# Shaping a nanobody against the HicA toxin

The target was the bacterial toxin HicA: MTEKILGQMRREPTNVRFSALLKVCTQYFGEPRRSGTSHAVFKTPWPGDPRVNIQNDNGKAKAYQVRQVLQAIEKLTESQHAR

The starting binder was this nanobody: EVQLQASGGGLVQAGGSLRLSCAASGRTFSIVITAWFRQAPGKEREFVTAIHLALGIASYTDSVKGRFTISRDNAKNTVYLEMNSLKPEDTAVYYCATSNQGWGDYATRPEDYNYWGQGTQVTVSS

A model of the two together, with the target as the first chain:
């Protein structure tokens, strides 16, 4: 399931549902901290960027945030490999 | 909430093998990391291994590297620990634990984990 969503994020970042991005972020980074019904904020194990903040834009995720999430997952992968 | 059921322990001769299972139920979609800890009599609970469920990347304490393998079956919400070349020093109660947070290099402390199984006894005789 998550692999299918990641593929869509890479191929079509402009065509990703907010609910799908929320699911991916939760599986990689844990339960979100929320600051409203249209936002989700996630903690990362590093200070600063990339941050994992996502917004619901009429049911769709914002493309630049989709790309930021992919960048954050890559950074997370690199940090876990050093273990 | 998350409930964890550890199983697969038993008595085995040195050099033998066991496979432990940790089955999760409840709000399993929020589990980020599953780990195995062990506690020998008179000792503190110590980290053995962990796996990031989404990444599939594992880490191991030095004393078990090359002998133990952690794996996951996300469809079954189950994590396995395959223990080979067992030594008497591996005798302990083995606990699985889960975290809802991704912890960088520090996911080796018991306080980093939200939910715990009841443990399963592994006894390795010489």
């Amino acid at each position: 399931m998550t692999e299918k969503i990641l593929g869509q994020m890479r191929r079509e970042p402009t065509n990703v549902r907010f609910s799908a991005l929320l699911k991916v972020c939760t599986q990689y980074f844990g339960e979100p901290r929320r600051s409203g019904t249209s936002h989700a904020v996630f903690k990362t194990p590093w200070p600063g960027d990339p941050r994992v903040n996502i917004q619901n834009d009429n049911g769709k995720a914002k493309a630049y945030q989709v790309r930021q999430v992919l960048q954050a997952i890559e950074k997370l992968t690199e940090s876990q490999h050093a273990r | 909430e998350v409930q964890l059921q550890a199983s697969g322990g038993g008595l085995v001769q040195a050099g033998g093998s066991l496979r432990l299972s940790c089955a999760a139920s409840g709000r399993t979609f929020s589990i980020v990391i599953t780990a195995w800890f062990r506690q020998a009599p008179g000792k503190e609970r110590e980290f053995v291994t962990a796996i990031h469920l989404a990444l599939g990347i594992a880490s191991y304490t030095d004393s078990v590297k090359g002998r133990f393998t952690i794996s996951r079956d996300n469809a079954k919400n189950t994590v396995y620990l395959e223990m080979n070349s067992l030594k008497p020093e591996d005798t302990a109660v083995y606990y699985c634990a889960t975290s809802n947070q991704g912890w960088g290099d520090y996911a080796t402390r018991p306080e980093d984990y939200n939910y715990w199984g009841q443990g399963t006894q592994v006894t390795v005789s010489s």

The site on HicA combined helical residues, including Tyr28, Phe29, Leu76 and Gln80, with loop residues such as Glu31, Pro45 and Arg83. The nanobody's CDR1 loop formed a salt bridge from Arg27 to target Glu31, CDR2 lay against the helices, and the CDR3 backbone hydrogen bonded to target Glu31 and Arg83. Numbering is sequential along each chain and follows no antibody scheme.

Every structure and binding outcome here is a computer prediction, not a measurement. Each step edited the best design so far, called the parent, and was compared with it.

## CDR3 and the neighboring loops

Step 1 changed binder Trp103 to Arg, Gly104 to Ser and Asn114 to Asp. Trp103 had grazed target Lys43, Pro45, Gln80 and Arg83, the Gly104 backbone had bonded to target Arg83, and Asn114 had no steady contact. The predicted binding outlook was neutral, so the parent stayed. Arg103 brushed target Pro45, and Ser104 packed against it in place of the Arg83 bond, perhaps an even trade.

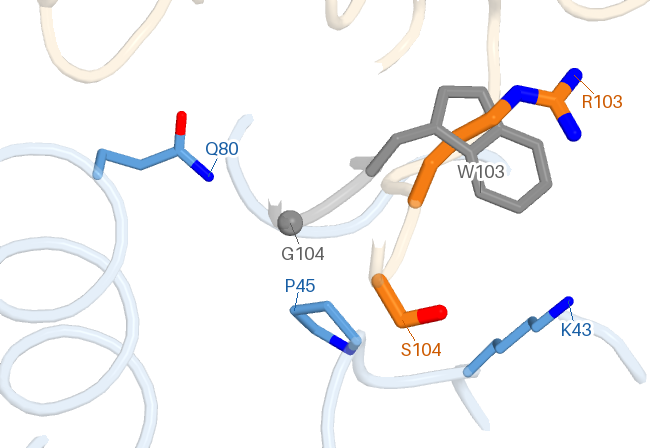
Binder Trp103 to Arg and Gly104 to Ser, with old side chains gray, new ones orange, and target Lys43, Pro45 and Gln80 blue. Dashes in these pictures mark polar contacts in a single prediction; the discussion ignores those that don't recur across predictions.

Step 2 changed binder Val32, which skimmed target Thr26 through Gly30, to Ser, and the lightly touching Trp103 also to Ser. Following these edits, the binder was predicted to hold far less tightly, and no reliable pose emerged. Both edits removed hydrophobic surface, which may matter even where contact is light.

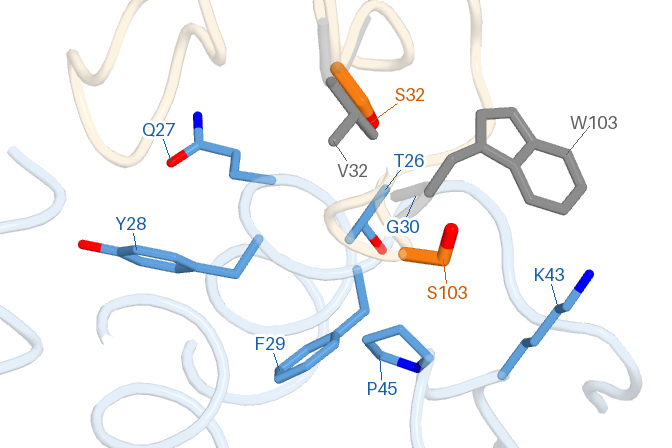
Binder Val32 to Ser and Trp103 to Ser, with target Thr26 through Gly30, Lys43 and Pro45.

Step 3 changed binder Val32, with its light contacts, to Ala, and Leu55 to His. Leu55 had nestled among target Tyr28, Leu76, Thr77 and Gln80. The pair was likely very detrimental to binding, and the model could not place the binder confidently. Histidine may be too polar and rigid for that niche, though the smaller residue at 32 could share the blame.

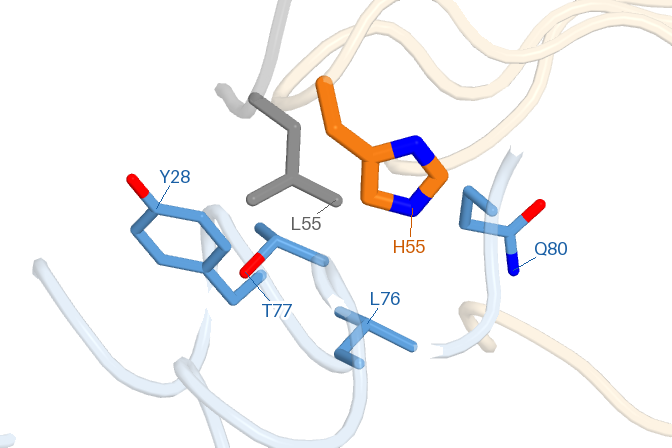
Binder Leu55 to His, with target Tyr28, Leu76, Thr77 and Gln80.

Step 4 changed binder His52 to Ala and Gly102 to Tyr. His52 had packed against target Tyr28 and bonded to its backbone, while Gly102 had grazed target Phe29 and Pro45. What this did, basically, was slash predicted binding and leave the pose uncertain. Alanine cannot supply the side-chain hydrogen bond, and tyrosine may not have fitted.

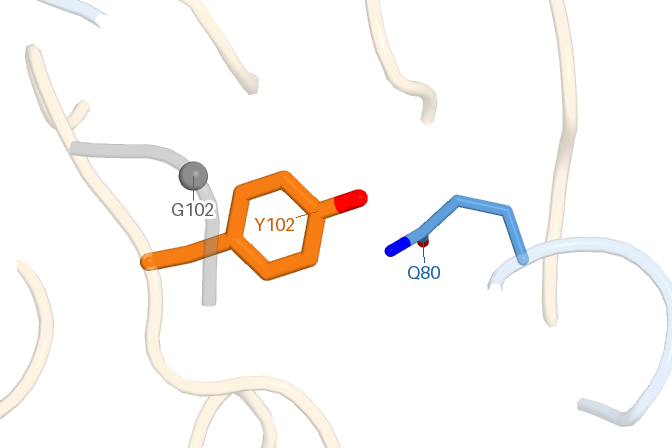
Binder Gly102 to Tyr, laid onto the parent's pose, with target Gln80.

## CDR3 and the target's C-terminal end

Step 5 changed binder Trp103 to Leu, Asp105 to Leu and Tyr106 to Gln. Besides the light contacts of Trp103, the Asp105 backbone had bonded to target Arg83, which Tyr106 only brushed. The set was a predicted gain for binding and became the parent. Leu105 packed against target Gln80 and bonded to it through the backbone, Gln106 rested on target Arg83, and Leu103 grazed target Lys43 and Pro45. Together they may have seated CDR3 more snugly.

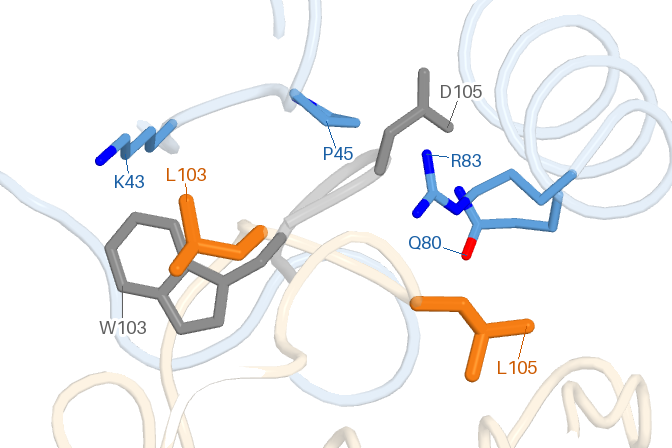
Binder Asp105 to Leu and Trp103 to Leu, the old binder laid onto the new pose, with target Lys43, Pro45, Gln80 and Arg83.

Step 6 changed binder Phe29 to Val, Ile33 to Phe and Gln101 to Arg. Binder Phe29 had lain against target Lys23, Thr26 and Gln27, Ile33 had no steady partner, and Gln101 had grazed target Phe29. Computed binding afterward was weaker, so the parent stayed. Val29 kept only target Gln27, Phe33 just reached target Gln80, and Arg101 found no partner. The lost packing may have gone uncompensated in this pose.

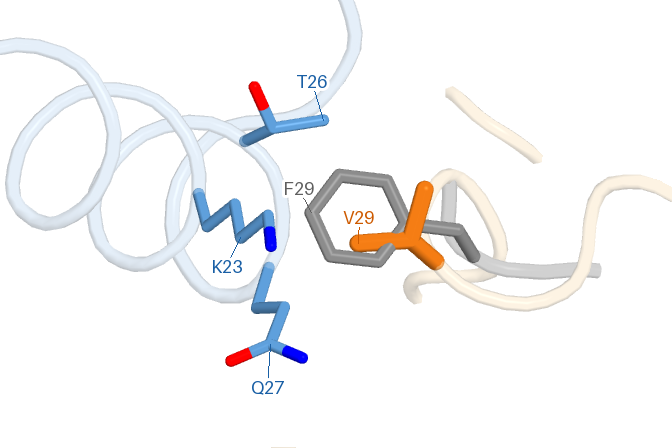
Binder Phe29 to Val, with target Lys23, Thr26 and Gln27.

Step 7 changed binder Asn100 to Arg, Gly102 to Glu, Gly104 to Thr and Gln106 to Tyr. Asn100 and Gly102 had made backbone-to-backbone bonds with target Glu31 and Phe29, respectively. Gly104 had brushed target Gln80, and Gln106 had leaned on target Arg83. The predicted outlook was strongly negative, with no dependable pose. Possibly the larger side chains disturbed the backbone pairing, or Glu102 put a charge against a nonpolar surface.

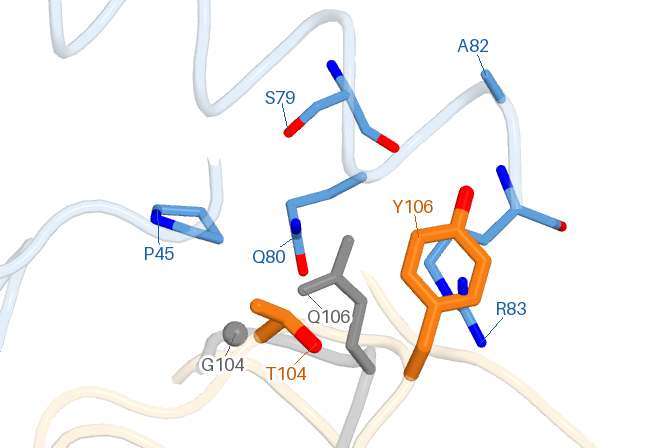
Binder Gln106 to Tyr and Gly104 to Thr, laid onto the parent's pose, with target Pro45, Gln80 and Arg83.

## The surface around target Phe29 and Pro45

Step 8 changed binder Ile33, still without a steady contact, to Phe, and Gly102, backbone-bonded to target Phe29, to Val. The binder was then expected to hold more tightly, and it became the parent. Val102 packed against target Phe29 and Pro45, Phe33 against target Gln80, and binder His52 reached target Leu76. This added nonpolar packing apparently outweighed losing the backbone bond at 102 and the hold of binder Leu105 on target Gln80.

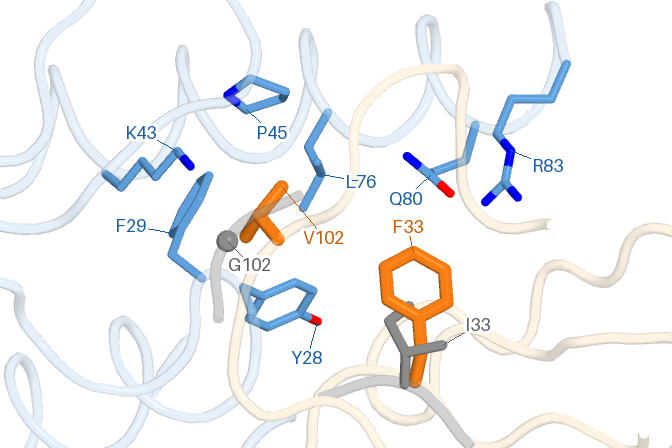
Binder Gly102 to Val and Ile33 to Phe, with target Phe29, Pro45, Leu76 and Gln80.

Step 9 changed binder Phe29 to Val, Thr34 to Ser, Gln101 to Arg and Gly104 to Ser. Binder Phe29 had rested on target Thr26, and Thr34 had no steady contact. Gln101 had grazed target Phe29, and Gly104 target Pro45 and Arg83. The set was likely beneficial for binding and was carried forward.

The new residues touched lightly at most, but binder Ser30, Val32 and Leu105 gained packing against target Gly30, Phe29 and Pro45, respectively, suggesting that the loops had resettled. Val29 and Arg101 had also appeared in step 6, so their value probably depended on their surroundings.

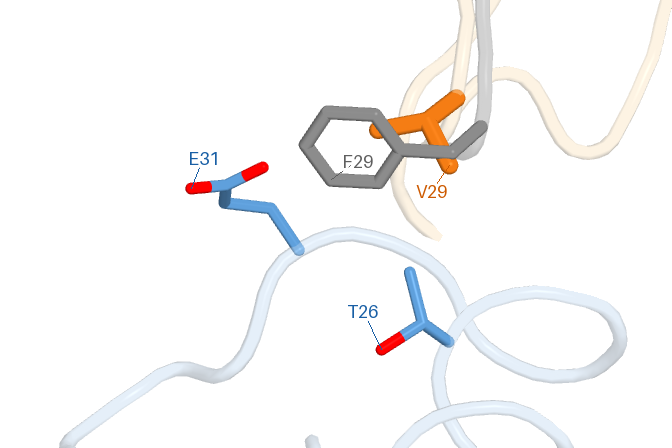
Binder Phe29 to Val, with target Thr26 and Glu31.

Step 10 changed binder Ser30 to Ile, Val102 to Tyr and Leu103 to Ser. Ser30 had packed against target Gly30 and Glu31 and bonded to the latter. Val102 had covered target Phe29 and Pro45, and Leu103 had leaned on target Lys43. The effect was to cut predicted binding sharply. Ile30 and Ser103 made no steady contact, Tyr102 sat on target Gly30 instead, and packing against target Gln27, Phe29 and Trp46 was lost elsewhere. The tyrosine may have forced a different seating.

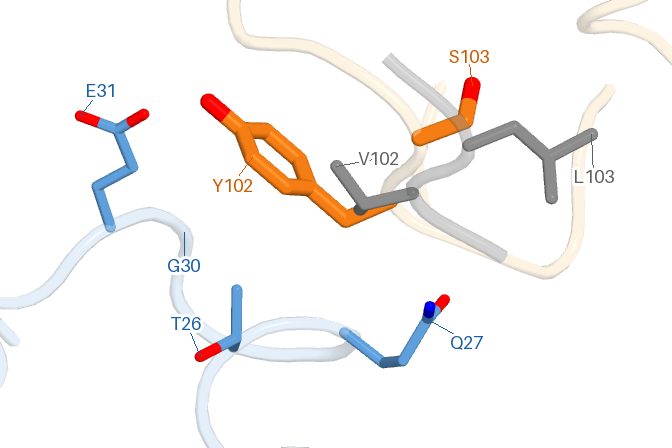
Binder Val102 to Tyr and Leu103 to Ser, the old binder laid onto the new pose, with target Thr26, Gln27, Gly30 and Glu31.

## Around target Tyr28 and Glu31

Step 11 changed binder Val32 to Ala, His52 to Phe, Ser104 to Gln and Thr108 to Tyr. Val32 had packed against target Phe29, and His52 against target Tyr28 and Leu76 while bonding to the Tyr28 backbone. Ser104 had grazed target Pro45, and Thr108 had no steady partner. This was a large predicted loss for binding, without a trustworthy pose. Phenylalanine keeps a ring but lacks histidine's hydrogen-bonding nitrogens, one plausible cause.

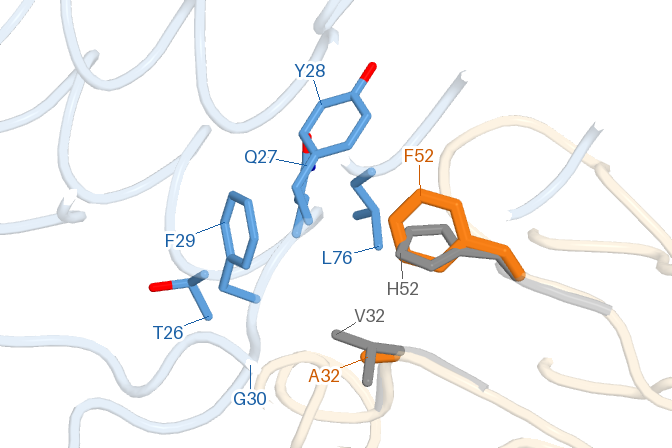
Binder His52 to Phe and Val32 to Ala, laid onto the parent's pose, with target Tyr28, Phe29 and Leu76.

Step 12 changed binder Val32 to Trp, His52 to Leu, Val102 to Phe and Gln106 to Asp. Both valines had touched target Phe29, His52 had bonded to target Tyr28, and Gln106 to target Arg83. Modelled binding afterward was far weaker, and the binder's placement was unresolved. Large rings may have crowded target Phe29, and leucine could not replace the histidine's bond.

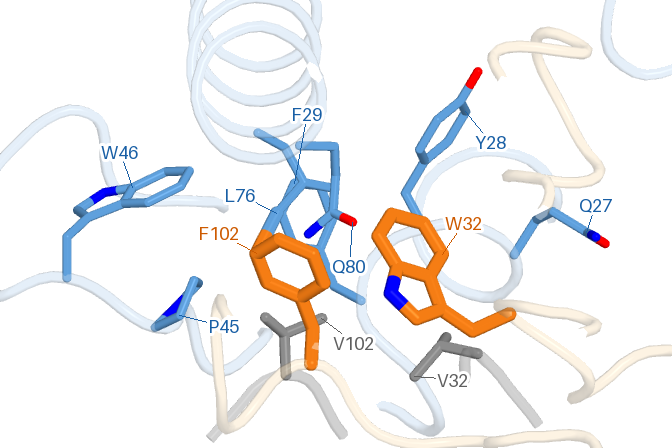
Binder Val102 to Phe and Val32 to Trp, with target Tyr28, Phe29, Pro45 and Trp46.

Step 13 changed binder Ser30 to Leu, Ala54 to Tyr and Val102 to Met. Ser30 had bonded to target Glu31, Ala54 had sat against target Gln27 and Tyr28, and Val102 against target Phe29 and Pro45. The predicted outlook was strongly negative. Tyr54 and Met102 kept those partners, with Met102 adding target Leu76, but Leu30 lost contact. Despite some new contacts elsewhere, binder Val32, Phe33 and His52 all lost packing, so the added bulk may have displaced them.

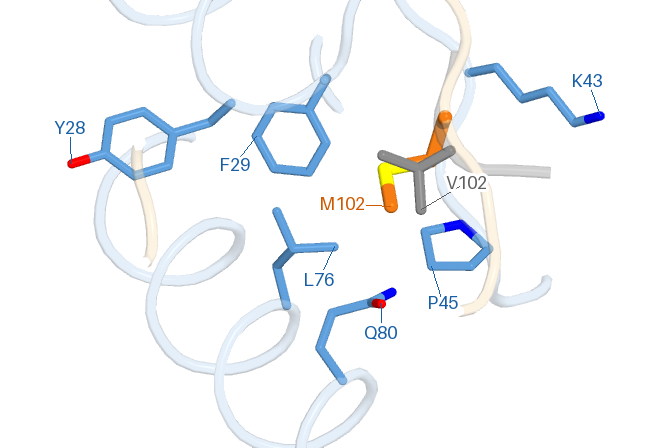
Binder Val102 to Met, with target Phe29, Pro45 and Leu76.

Step 14 changed binder Val29 to Ser, Ser99 to Ala, Val102 to Ala and Leu103 to Arg. Val29 had brushed target Thr26 and Ser99 had no steady partner, while Val102 had packed against target Phe29 and Pro45, and Leu103 against target Lys43. The binder was then expected to hold less tightly. Ala102 kept Pro45 but swapped packing for a backbone bond to target Phe29, and Arg103 only grazed its neighbors. Binder Asn100 and Arg101 gained bonds to target Glu31 as Ser30 lost its own. The new bonds apparently did not repay the thinner packing.

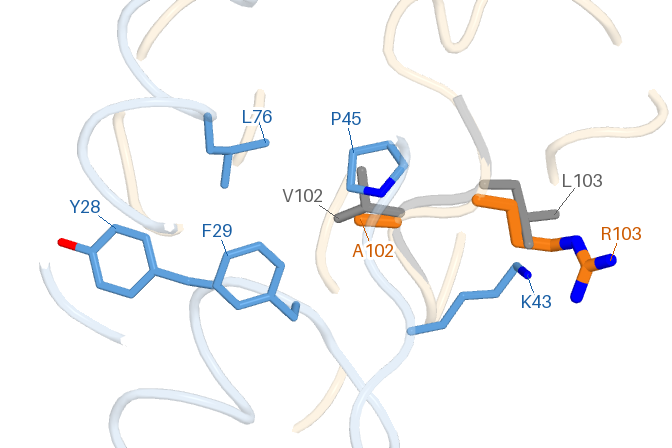
Binder Val102 to Ala and Leu103 to Arg, with target Phe29, Lys43 and Pro45.

Step 15 changed binder His52 to Met, Ala54 to Val, Gln106 to Asp and Thr108 to Gln. His52 and Gln106 had bonded to target Tyr28 and Arg83, respectively, Ala54 had touched target Gln27 and Tyr28, and Thr108 had no steady contact. The set was likely very detrimental to binding. Met52 left target Tyr28 for Leu76 and Gln80, Val54 kept its partners, and binder Ser30, Val32 and Phe33 lost packing. Asp106 scarcely met target Arg83 despite the opposite charge, perhaps because it was too short.

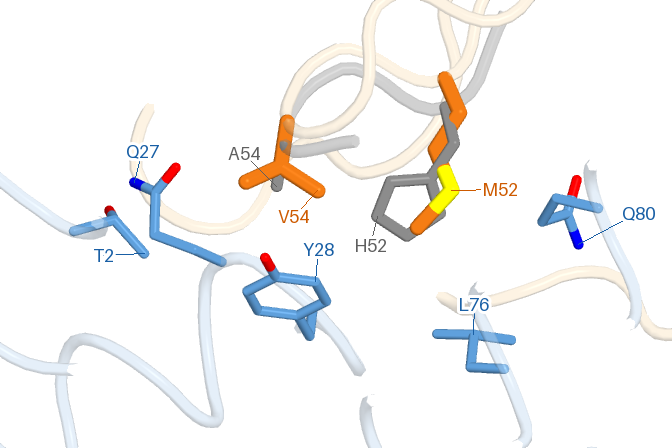
Binder His52 to Met and Ala54 to Val, with target Gln27, Tyr28, Leu76 and Gln80.

Step 16 changed binder Ser99 to Ala, Arg101 to Tyr, Val102 to Ala and Asn114 to Asp. Ser99 and Asn114 had no steady contacts, Arg101 had skimmed target Phe29 and Glu31, and Val102 had packed against target Phe29 and Pro45. The effect was to reduce predicted binding. Tyr101 settled on target Glu31, but binder Ser30 came off target Gly30. Ala102 packed against and backbone-bonded to target Phe29 while losing Pro45. As in step 14, alanine seemed too small to cover both.

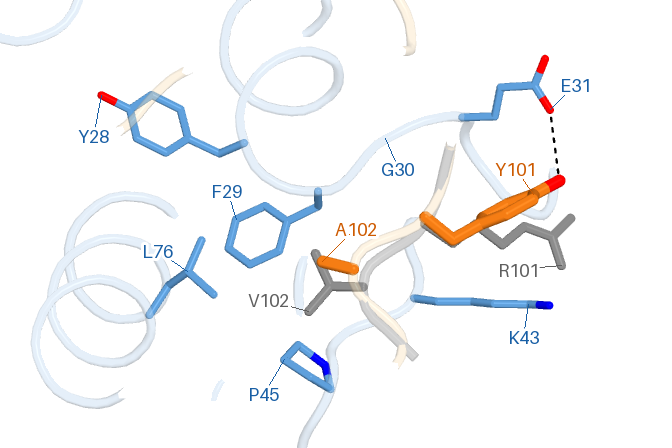
Binder Val102 to Ala and Arg101 to Tyr, with target Phe29, Glu31 and Pro45.

Step 17 changed binder Ser30, bonded to target Glu31, to Asp, and Leu55, tucked among target Tyr28, Leu76, Thr77 and Gln80, to Phe. The pair was a large predicted loss for binding and yielded no convincing pose. Aspartate could repel target Glu31, and phenylalanine may not fit the leucine's niche.

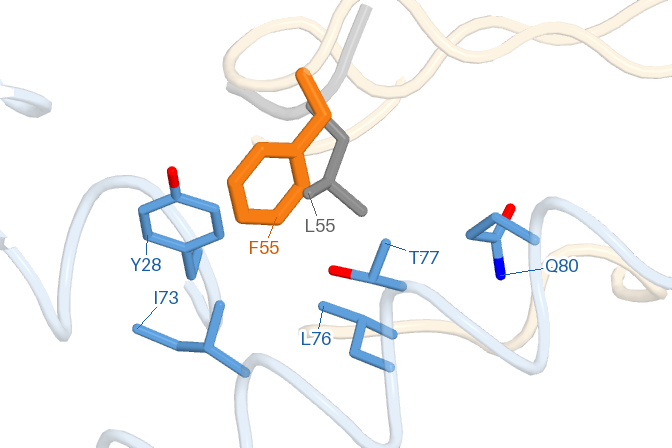
Binder Leu55 to Phe, laid onto the parent's pose, with target Tyr28, Leu76, Thr77 and Gln80.

## The whole interface

The best design came from step 9 and carried the edits of steps 5, 8 and 9: EVQLQASGGGLVQAGGSLRLSCAASGRTVSIVFSAWFRQAPGKEREFVTAIHLALGIASYTDSVKGRFTISRDNAKNTVYLEMNSLKPEDTAVYYCATSNRVLSLQATRPEDYNYWGQGTQVTVSS

It was predicted to bind far better than the start, with a confidently modelled interface.

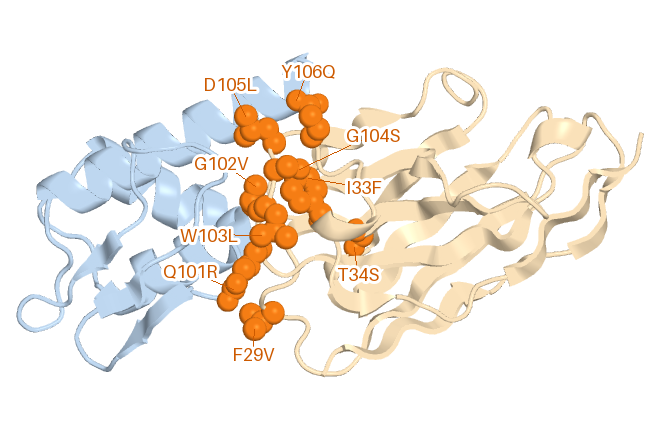
The final complex, with the target pale blue, the binder pale orange and side chains that differ from the start as orange spheres.

Because edits always came in groups, the preferences at single positions are inferences. The predictions favor compact hydrophobic residues at the center: binder Val32 and Val102 against target Phe29, with Val102 also covering Pro45, and Leu55 among the target helices. Around them, they favor binder Ala54 against target Gln27 and Tyr28, Phe33 and Ile57 on target Gln80, Leu103 on target Lys43, and Leu105 against target Pro45, Trp46 and Ser79.

The favored polar contacts are binder His52 to the target Tyr28 backbone, Gln106 to target Arg83, and Arg27, Ser30 and the Asn100 backbone to target Glu31. The predictions argue against replacing binder Val32, His52 or Leu55, against greasy or acidic residues at 30, against enlarging Ala54, and against either shrinking or enlarging Val102.